Scientist: The target is a cupin from Natrinema.
Target sequence: MRYSVVDPGDLERVDERPCDLRRLSDAAGMENVAINRFDAEPGEQLPLAYHSHETQEEVFVVLSGTLHVETPDEEFTVPQGSLFAVEPGAPQRAYNPDDADDSVSVIAVGAPAVDGDAVPYEPEE
Starting minibinder: MEERERERERERERVEEWVEVLIRMYNNGKFPRSPKGRRLMEKIMKLYEEGDYEKLAEIFLPSPT

Modelled complex:
């Protein structure tokens, strides 16, 4: 099929994730990009753990709320309507803090789409 | 040759790395205590105890962030 519309509300949530994840690009049959919807309540994180990607460029586009991103160098806050970009090899953990007033909704895009690309990162002390 | 066996071995190694890291983070108080986070860790620990590497791989190897 040459064209499709994917509504996150029509998808089942992926099991075994620390927040609500829905796989949009998979549902659309895309092979070269990973596009996912994340919705994180206060205190939830988007990834399984603090990590980097070996080859994938990744961006987070904030649809609502405010995204926080921990990195080894500094903490970032990303407001609604803004984009956070991550180069391959750069460790990060995107999350919604415990004291947030609202959930955060994010579209994450990664290219190339590869499985097994994420490497866990253990911060020093 | 045995390319599928080598690929499965690499996958098991990556899965084991993830499990070990998550267990360390959990033990150090650096993993989310939200309901979803607690259920995730309980599931991971149960699968690891059972040796169900196929299901662990389904958690850790598909891709997104």
């Amino acid at each position: 099929m040459r064209y499709s519309v994917v509504d996150p509300g029509d998808l089942e949530r992926v099991d075994e994730r620390p927040c609500d994840l829905r796989r949009l690009s998979d549902a659309a049959g895309m092979e070269n990009v990973a596009i996912n919807r994340f919705d994180a309540e206060p205190g939830e994180q988007l990834p399984l753990a603090y990590h980097s990607h070996e080859t994938q460029e990744e961006v987070f586009v904030v649809l609502s709320g405010t995204l926080h991103v921990e990195t080894p160098d500094e903490e970032f806050t990303v407001p609604q309507g803004s984009l956070f970009a991550v180069e391959p090899g750069a460790p990060q953990r995107a999350y919604n803090p415990d004291d947030a007033d609202d959930s955060v909704s994010v579209i994450a895009v990664g290219a190339p789409a590869v499985d097994g690309d994420a490497v866990p990162y253990e911060p020093e002390e | 040759m045995e390319e599928r066996e080598r690929e499965r071995e690499r996958e098991r190694e990556r899965v084991e790395e993830w499990v070990e890291v998550l267990i360390r983070m959990y033990n150090n108080g650096k993993f989310p205590r939200s309901p979803k986070g607690r259920r995730l860790m309980e599931k991971i620990m149960k699968l690891y105890e059972e040796g169900d590497y196929e299901k662990l791989a389904e958690i850790f190897l598909p891709s997104p962030t």

Colleague: Every structure and outcome we discuss is a model's prediction, not an experimental result.

Scientist: How does the I59E/P64L variant fare against the target compared with the starting design?

Colleague: It is predicted to fare far worse. Binder Ile59 originally rests against target Glu16 and Leu48, while binder Pro64 only grazes the target. The variant has no reliable placement, so its contacts are unknown. Trading hydrophobic packing for an acid beside target Glu16 is one plausible cost.

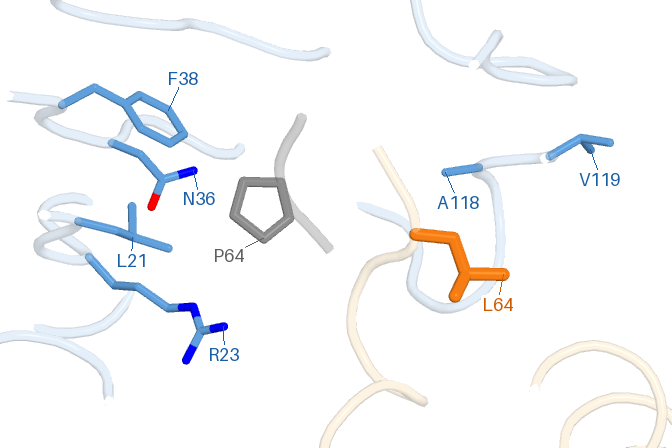
P64L is overlaid on the earlier design's pose near target Leu21, Arg23, Asn36 and Phe38, with the old side chain gray, the new one orange and target residues blue. Throughout, dashed lines are the polar contacts of just the one model drawn; a bond that most other predictions lack is treated as absent in the text.

Scientist: Would K36F/T65R impair recognition of the target?

Colleague: Yes, predicted recognition suffers greatly. Binder Lys36 forms a salt bridge with target Glu44, which phenylalanine cannot keep, although it lies against target Glu16, Arg17 and Pro18. Binder Thr65 contacts target Glu58 and Phe60, whereas arginine merely brushes target Asp115. Either loss could matter.

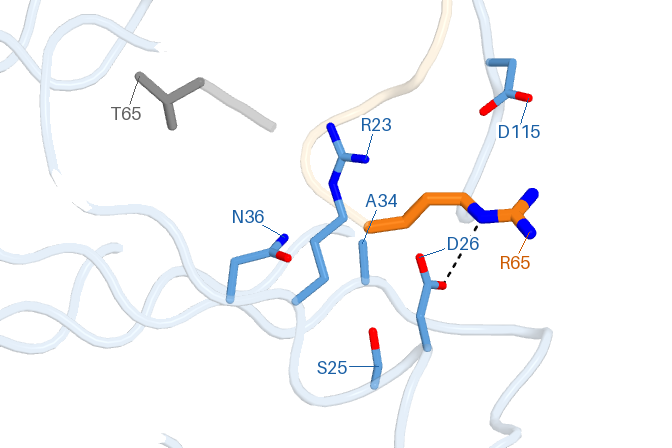
T65R is shown near target Arg23, Asn36 and Asp115, with the old binder laid onto the new pose.

Scientist: Is L40F/F60A worth synthesizing if my goal is tighter binding?

Colleague: No, it is predicted to bind worse. Binder Phe40 keeps the leucine's partners, but shrinking binder Phe60 to alanine nearly removes its contact with target Leu48. Binder Arg14 also loses its salt bridge to target Glu54 and its hydrogen bonds to the target backbone. New contacts elsewhere apparently do not compensate.

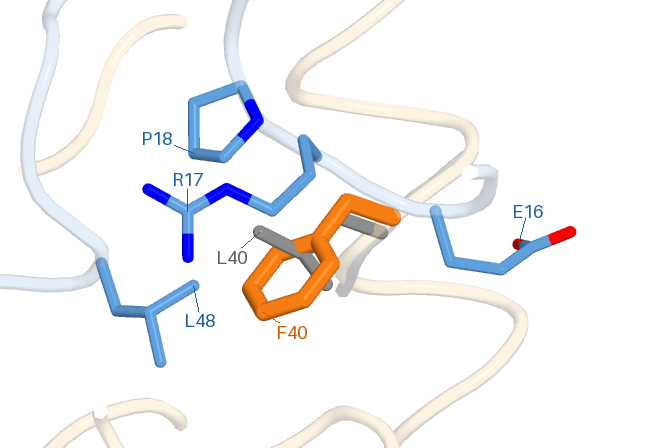
L40F is shown with target Glu16, Arg17, Pro18 and Leu48.

Scientist: How does K43M/P62Y compare with the best design so far?

Colleague: It fares about equally in the predictions, so the starting design stays. In the binder's second helix, Met43 leans on target Glu16 as the lysine does. In its tail, Tyr62 makes fuller contact with target Asp115 than proline. That gain may be offset by contacts lost at binder Arg14 and Trp18.

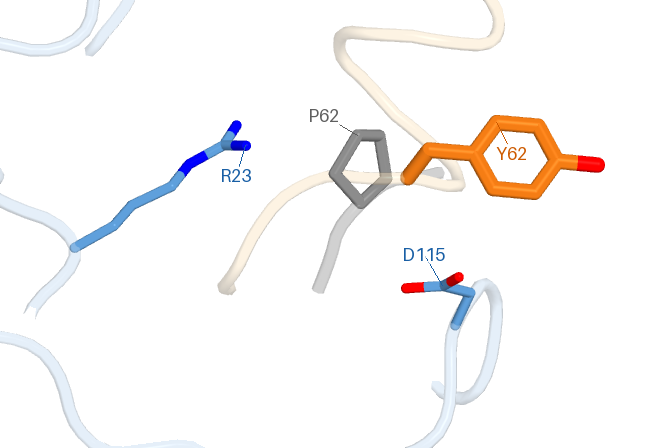
P62Y is shown with target Arg23 and Asp115.

Scientist: Suppose I say L22K/F60E impairs recognition. True?

Colleague: True, and severely, according to the model. Binder Leu22 and Phe60 normally cover target Ala49 and Leu48, respectively. The variant has no dependable bound arrangement to inspect, but charged groups would probably shed water at this hydrophobic patch with little in return.

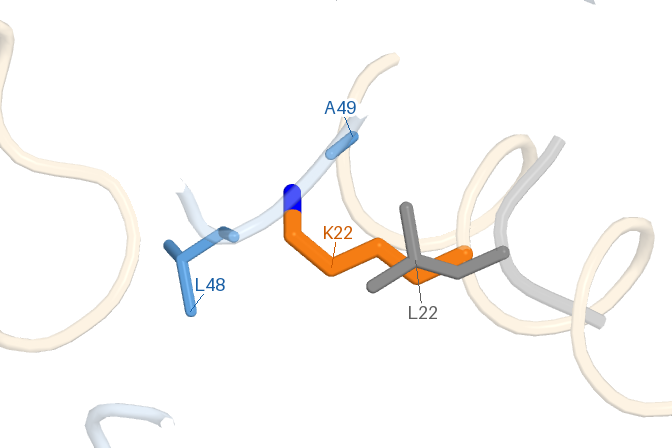
L22K is shown with target Leu48 and Ala49.

Scientist: For tighter binding, is L40D/P64H worth making?

Colleague: No, expect weaker binding. Binder Leu40 nestles among target Glu16, Arg17, Pro18 and Leu48. Aspartate keeps only the glutamate as a neighbor, and their like charges probably repel. Binder His64 gains contact with target Ala34 and Asn36, but binder Lys36 slips off target Pro18 and Cys19.

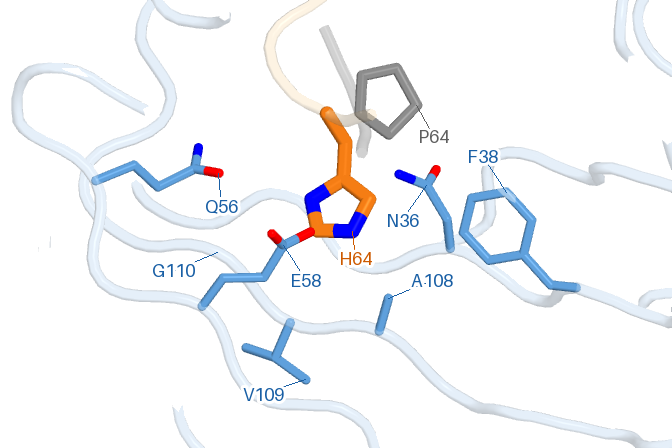
P64H is shown with target Asn36, Phe38, Gln56 and Glu58.

Scientist: How does F31Q/K36E fare?

Colleague: Worse than the best design so far, by prediction. Binder Gln31, in a loop, touches the target as lightly as the phenylalanine does. Binder Glu36 holds no stable contact, giving up the lysine's bridge to target Glu44 and its packing against target Pro18 and Cys19. The charge reversal is the likelier cause.

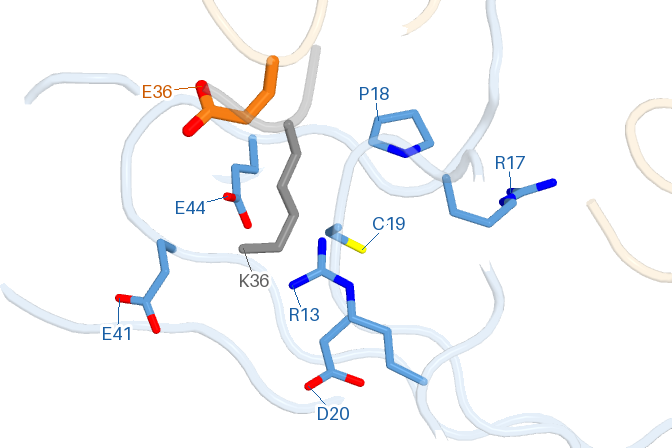
K36E is shown with target Pro18, Cys19, Asp20 and Glu44.

Scientist: Is it true that V21K/I59N would impair recognition?

Colleague: Yes, the predicted loss is large. Binder Val21, on the first helix, sits against target Pro120 and Glu122, and binder Ile59, on the third, against target Glu16 and Leu48. The model cannot place the variant with confidence. Polar replacements may weaken both patches at once.

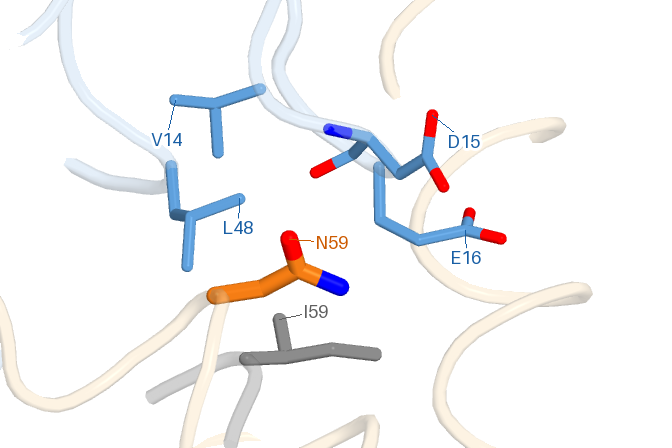
I59N is shown with target Val14, Asp15, Glu16 and Leu48.

Scientist: Should I synthesize M25V/K36E to get tighter binding?

Colleague: No, it is predicted to bind far worse. Binder Met25 reaches target Glu122, but the shorter valine has no lasting contact and is also less suited to a helix. Binder Glu36 again loses the lysine's partners, and binder Leu40 comes away from target Leu48.

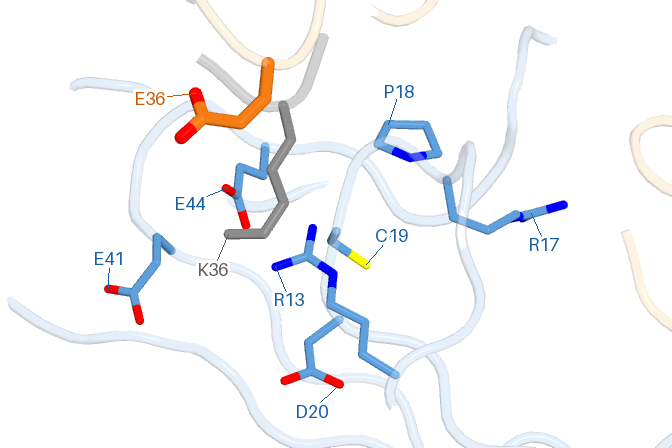
K36E is shown with target Arg17, Pro18, Cys19 and Glu44.

Scientist: How does K36I/I59Y do against the best design so far?

Colleague: It does far worse in the model, with no trustworthy pose. Isoleucine cannot reproduce the salt bridge from binder Lys36 to target Glu44, and tyrosine may fit poorly where binder Ile59 meets target Leu48. Both ideas are inferences from the old contacts.

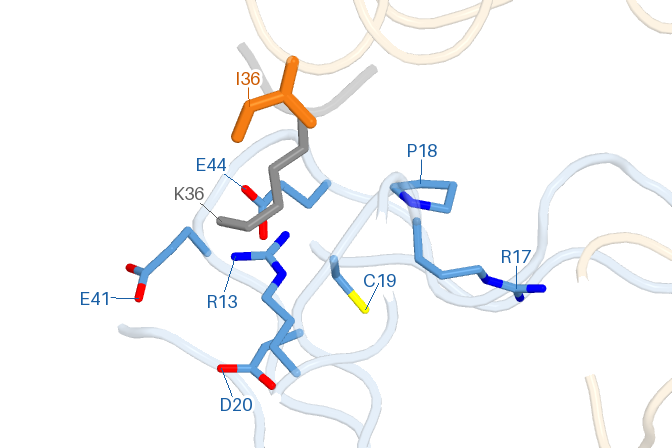
K36I is shown with target Pro18, Cys19 and Glu44.

Scientist: L22M/F31Q would impair recognition. True?

Colleague: Not true; predicted recognition improves, and this becomes the best design so far. Binder Met22 contacts target Leu48, where the leucine meets target Ala49. Binder Gln31 now covers that alanine and hydrogen-bonds to target Gln45 and the backbone of target Leu48. These bonds are absent when F31Q accompanies K36E, so the glutamine's value seems to depend on its surroundings. Both mutations carry forward.

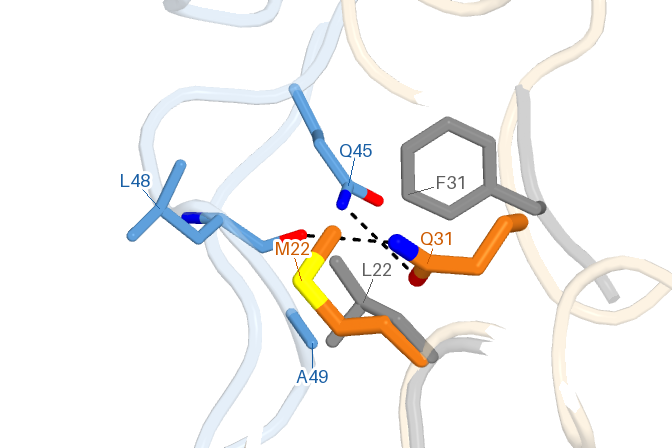
L22M/F31Q is shown with target Gln45, Leu48 and Ala49.

Scientist: Is adding N28K/T65N worthwhile for tighter binding?

Colleague: No, computed binding is far worse. Binder Lys28 gains a salt bridge to target Glu122 where the asparagine has no steady partner. Binder Asn65 hydrogen-bonds to target His53 and Glu58, replacing the threonine's bond to target Gln56. However, binder Arg14 loses its links to target Glu54 and Ala118, so the new bonds may come at the expense of the existing fit.

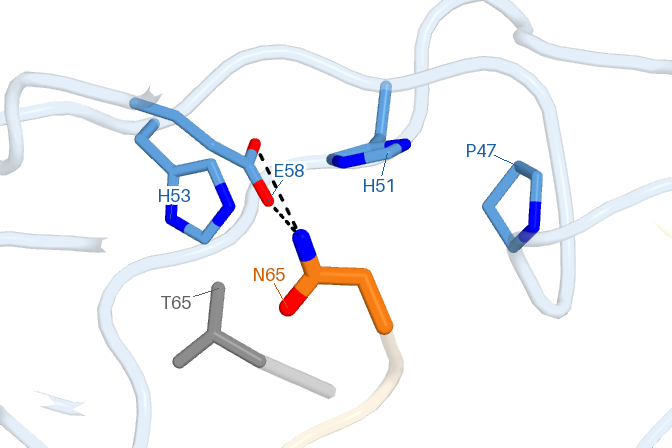
T65N is shown near target His51, His53 and Glu58, with the old binder laid onto the new pose.

Scientist: Could you describe how R24K/M25L fares?

Colleague: About equally, the model suggests, and it is not carried forward. Binder Lys24 preserves the arginine's salt bridge to target Glu122. Binder Leu25 rests on target Pro123, where methionine rests on target Glu122. Keeping the charge and a sizable hydrophobic side chain appears sufficient.

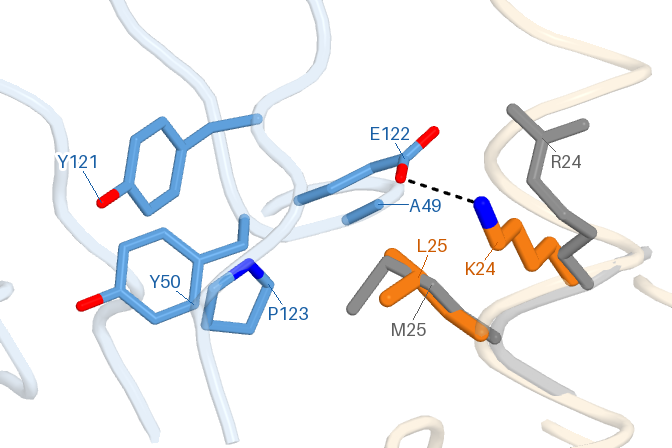
R24K/M25L is shown with target Tyr121, Glu122 and Pro123.

Scientist: Would recognition suffer with M22W/K36Q?

Colleague: Yes, it is predicted to fall sharply. Binder Trp22 keeps the methionine's contact with target Leu48 and adds a hydrogen bond to its backbone, but binder Leu40 loses that same partner. Binder Gln36 hydrogen-bonds to target Arg13 and Glu44, perhaps a poor substitute for the lysine's salt bridge and packing. The tryptophan's bulk could also contribute.

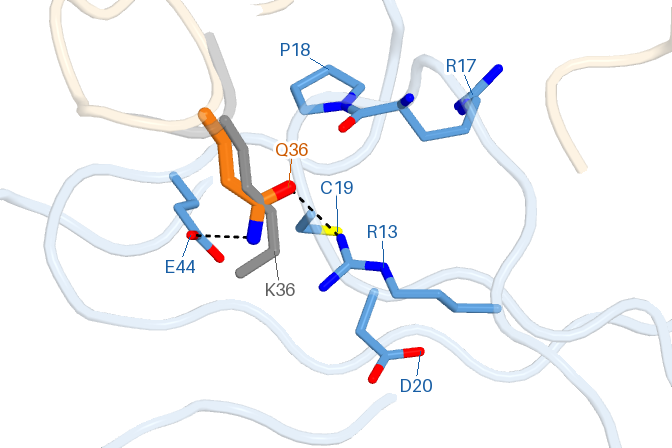
K36Q is shown with target Arg13, Pro18, Cys19 and Glu44.

Scientist: If I want tighter binding, is S34T/P64D worth synthesizing?

Colleague: Yes, likely so: predicted binding improves, making this the best design so far. Where binder Pro64 only skims the surface, aspartate forms salt bridges with target Arg17 and Arg23 and contacts target Leu21. Binder Thr34 settles against target Gly43 and Glu44, which the serine hardly reaches. Charge pairing and closer loop packing may both help, and both mutations are kept.

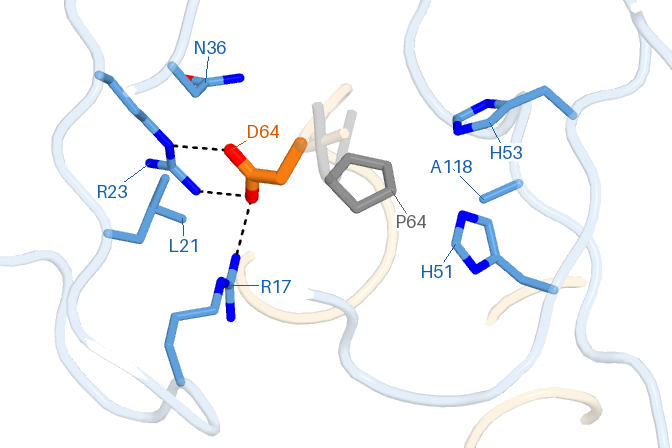
P64D is shown with target Arg17, Leu21 and Arg23.

Scientist: How does P32W/D64F fare against that design?

Colleague: Far worse, by prediction. Binder Phe64 lies against target Arg23 but forfeits the aspartate's salt bridges. Binder Trp32 contacts target Pro18 and Leu48 instead of the proline's partner, target Gln45. Next to it, binder Gln31 loses its hold on target Ala49 and the backbone of target Leu48, suggesting a disturbed loop.

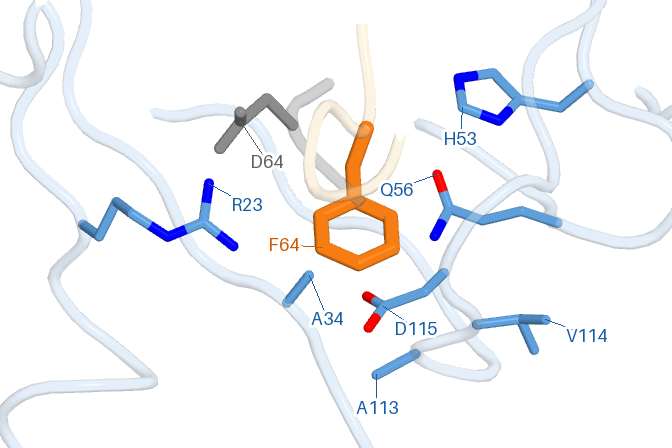
D64F is shown with target Arg23, Ala34, His53 and Asp115.

Scientist: Which design is best overall?

Colleague: The one carrying L22M/F31Q/S34T/P64D. It is predicted to be far better than the start, with a confidently modelled interface.
Final sequence: MEERERERERERERVEEWVEVMIRMYNNGKQPRTPKGRRLMEKIMKLYEEGDYEKLAEIFLPSDT

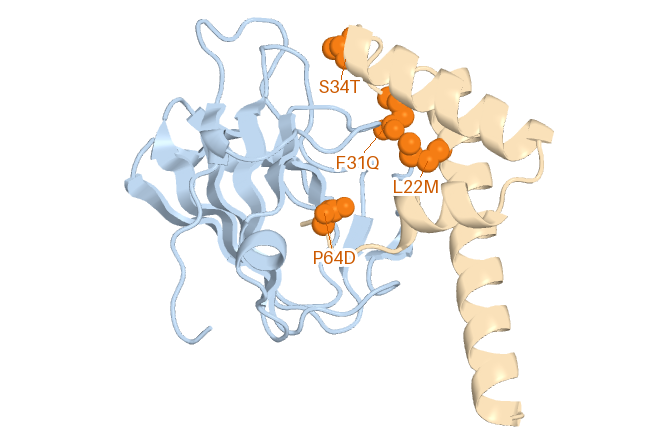
The whole final complex is shown with the target pale blue, the binder pale orange and the side chains that differ from the start as orange spheres.

Scientist: What does this target want from a binder?

Colleague: The predictions favor hydrophobic cover for target Leu48, supplied by binder Met22, Leu40, Ile59 and Phe60, with binder Trp18 and Val21 packing around target Pro120. Around these patches, they favor complementary charges: binder Arg14, Lys36 and Lys43 opposite target Glu54, Glu44 and Glu16, arginine or lysine at binder position 24 opposite target Glu122, and binder Asp64 beside target Arg17 and Arg23. In the binder's loops, they favor a hydrogen-bonding Gln31 and compact Pro32, Thr34 and Thr65.

They disfavor charged, polar or very small residues in the hydrophobic patches, and every variant that replaces binder Lys36 fares worse. Added aromatic bulk brings no predicted gain, and new contacts can accompany a worse design when established ones are lost. Because the mutations come in pairs, each preference for a single position remains an inference.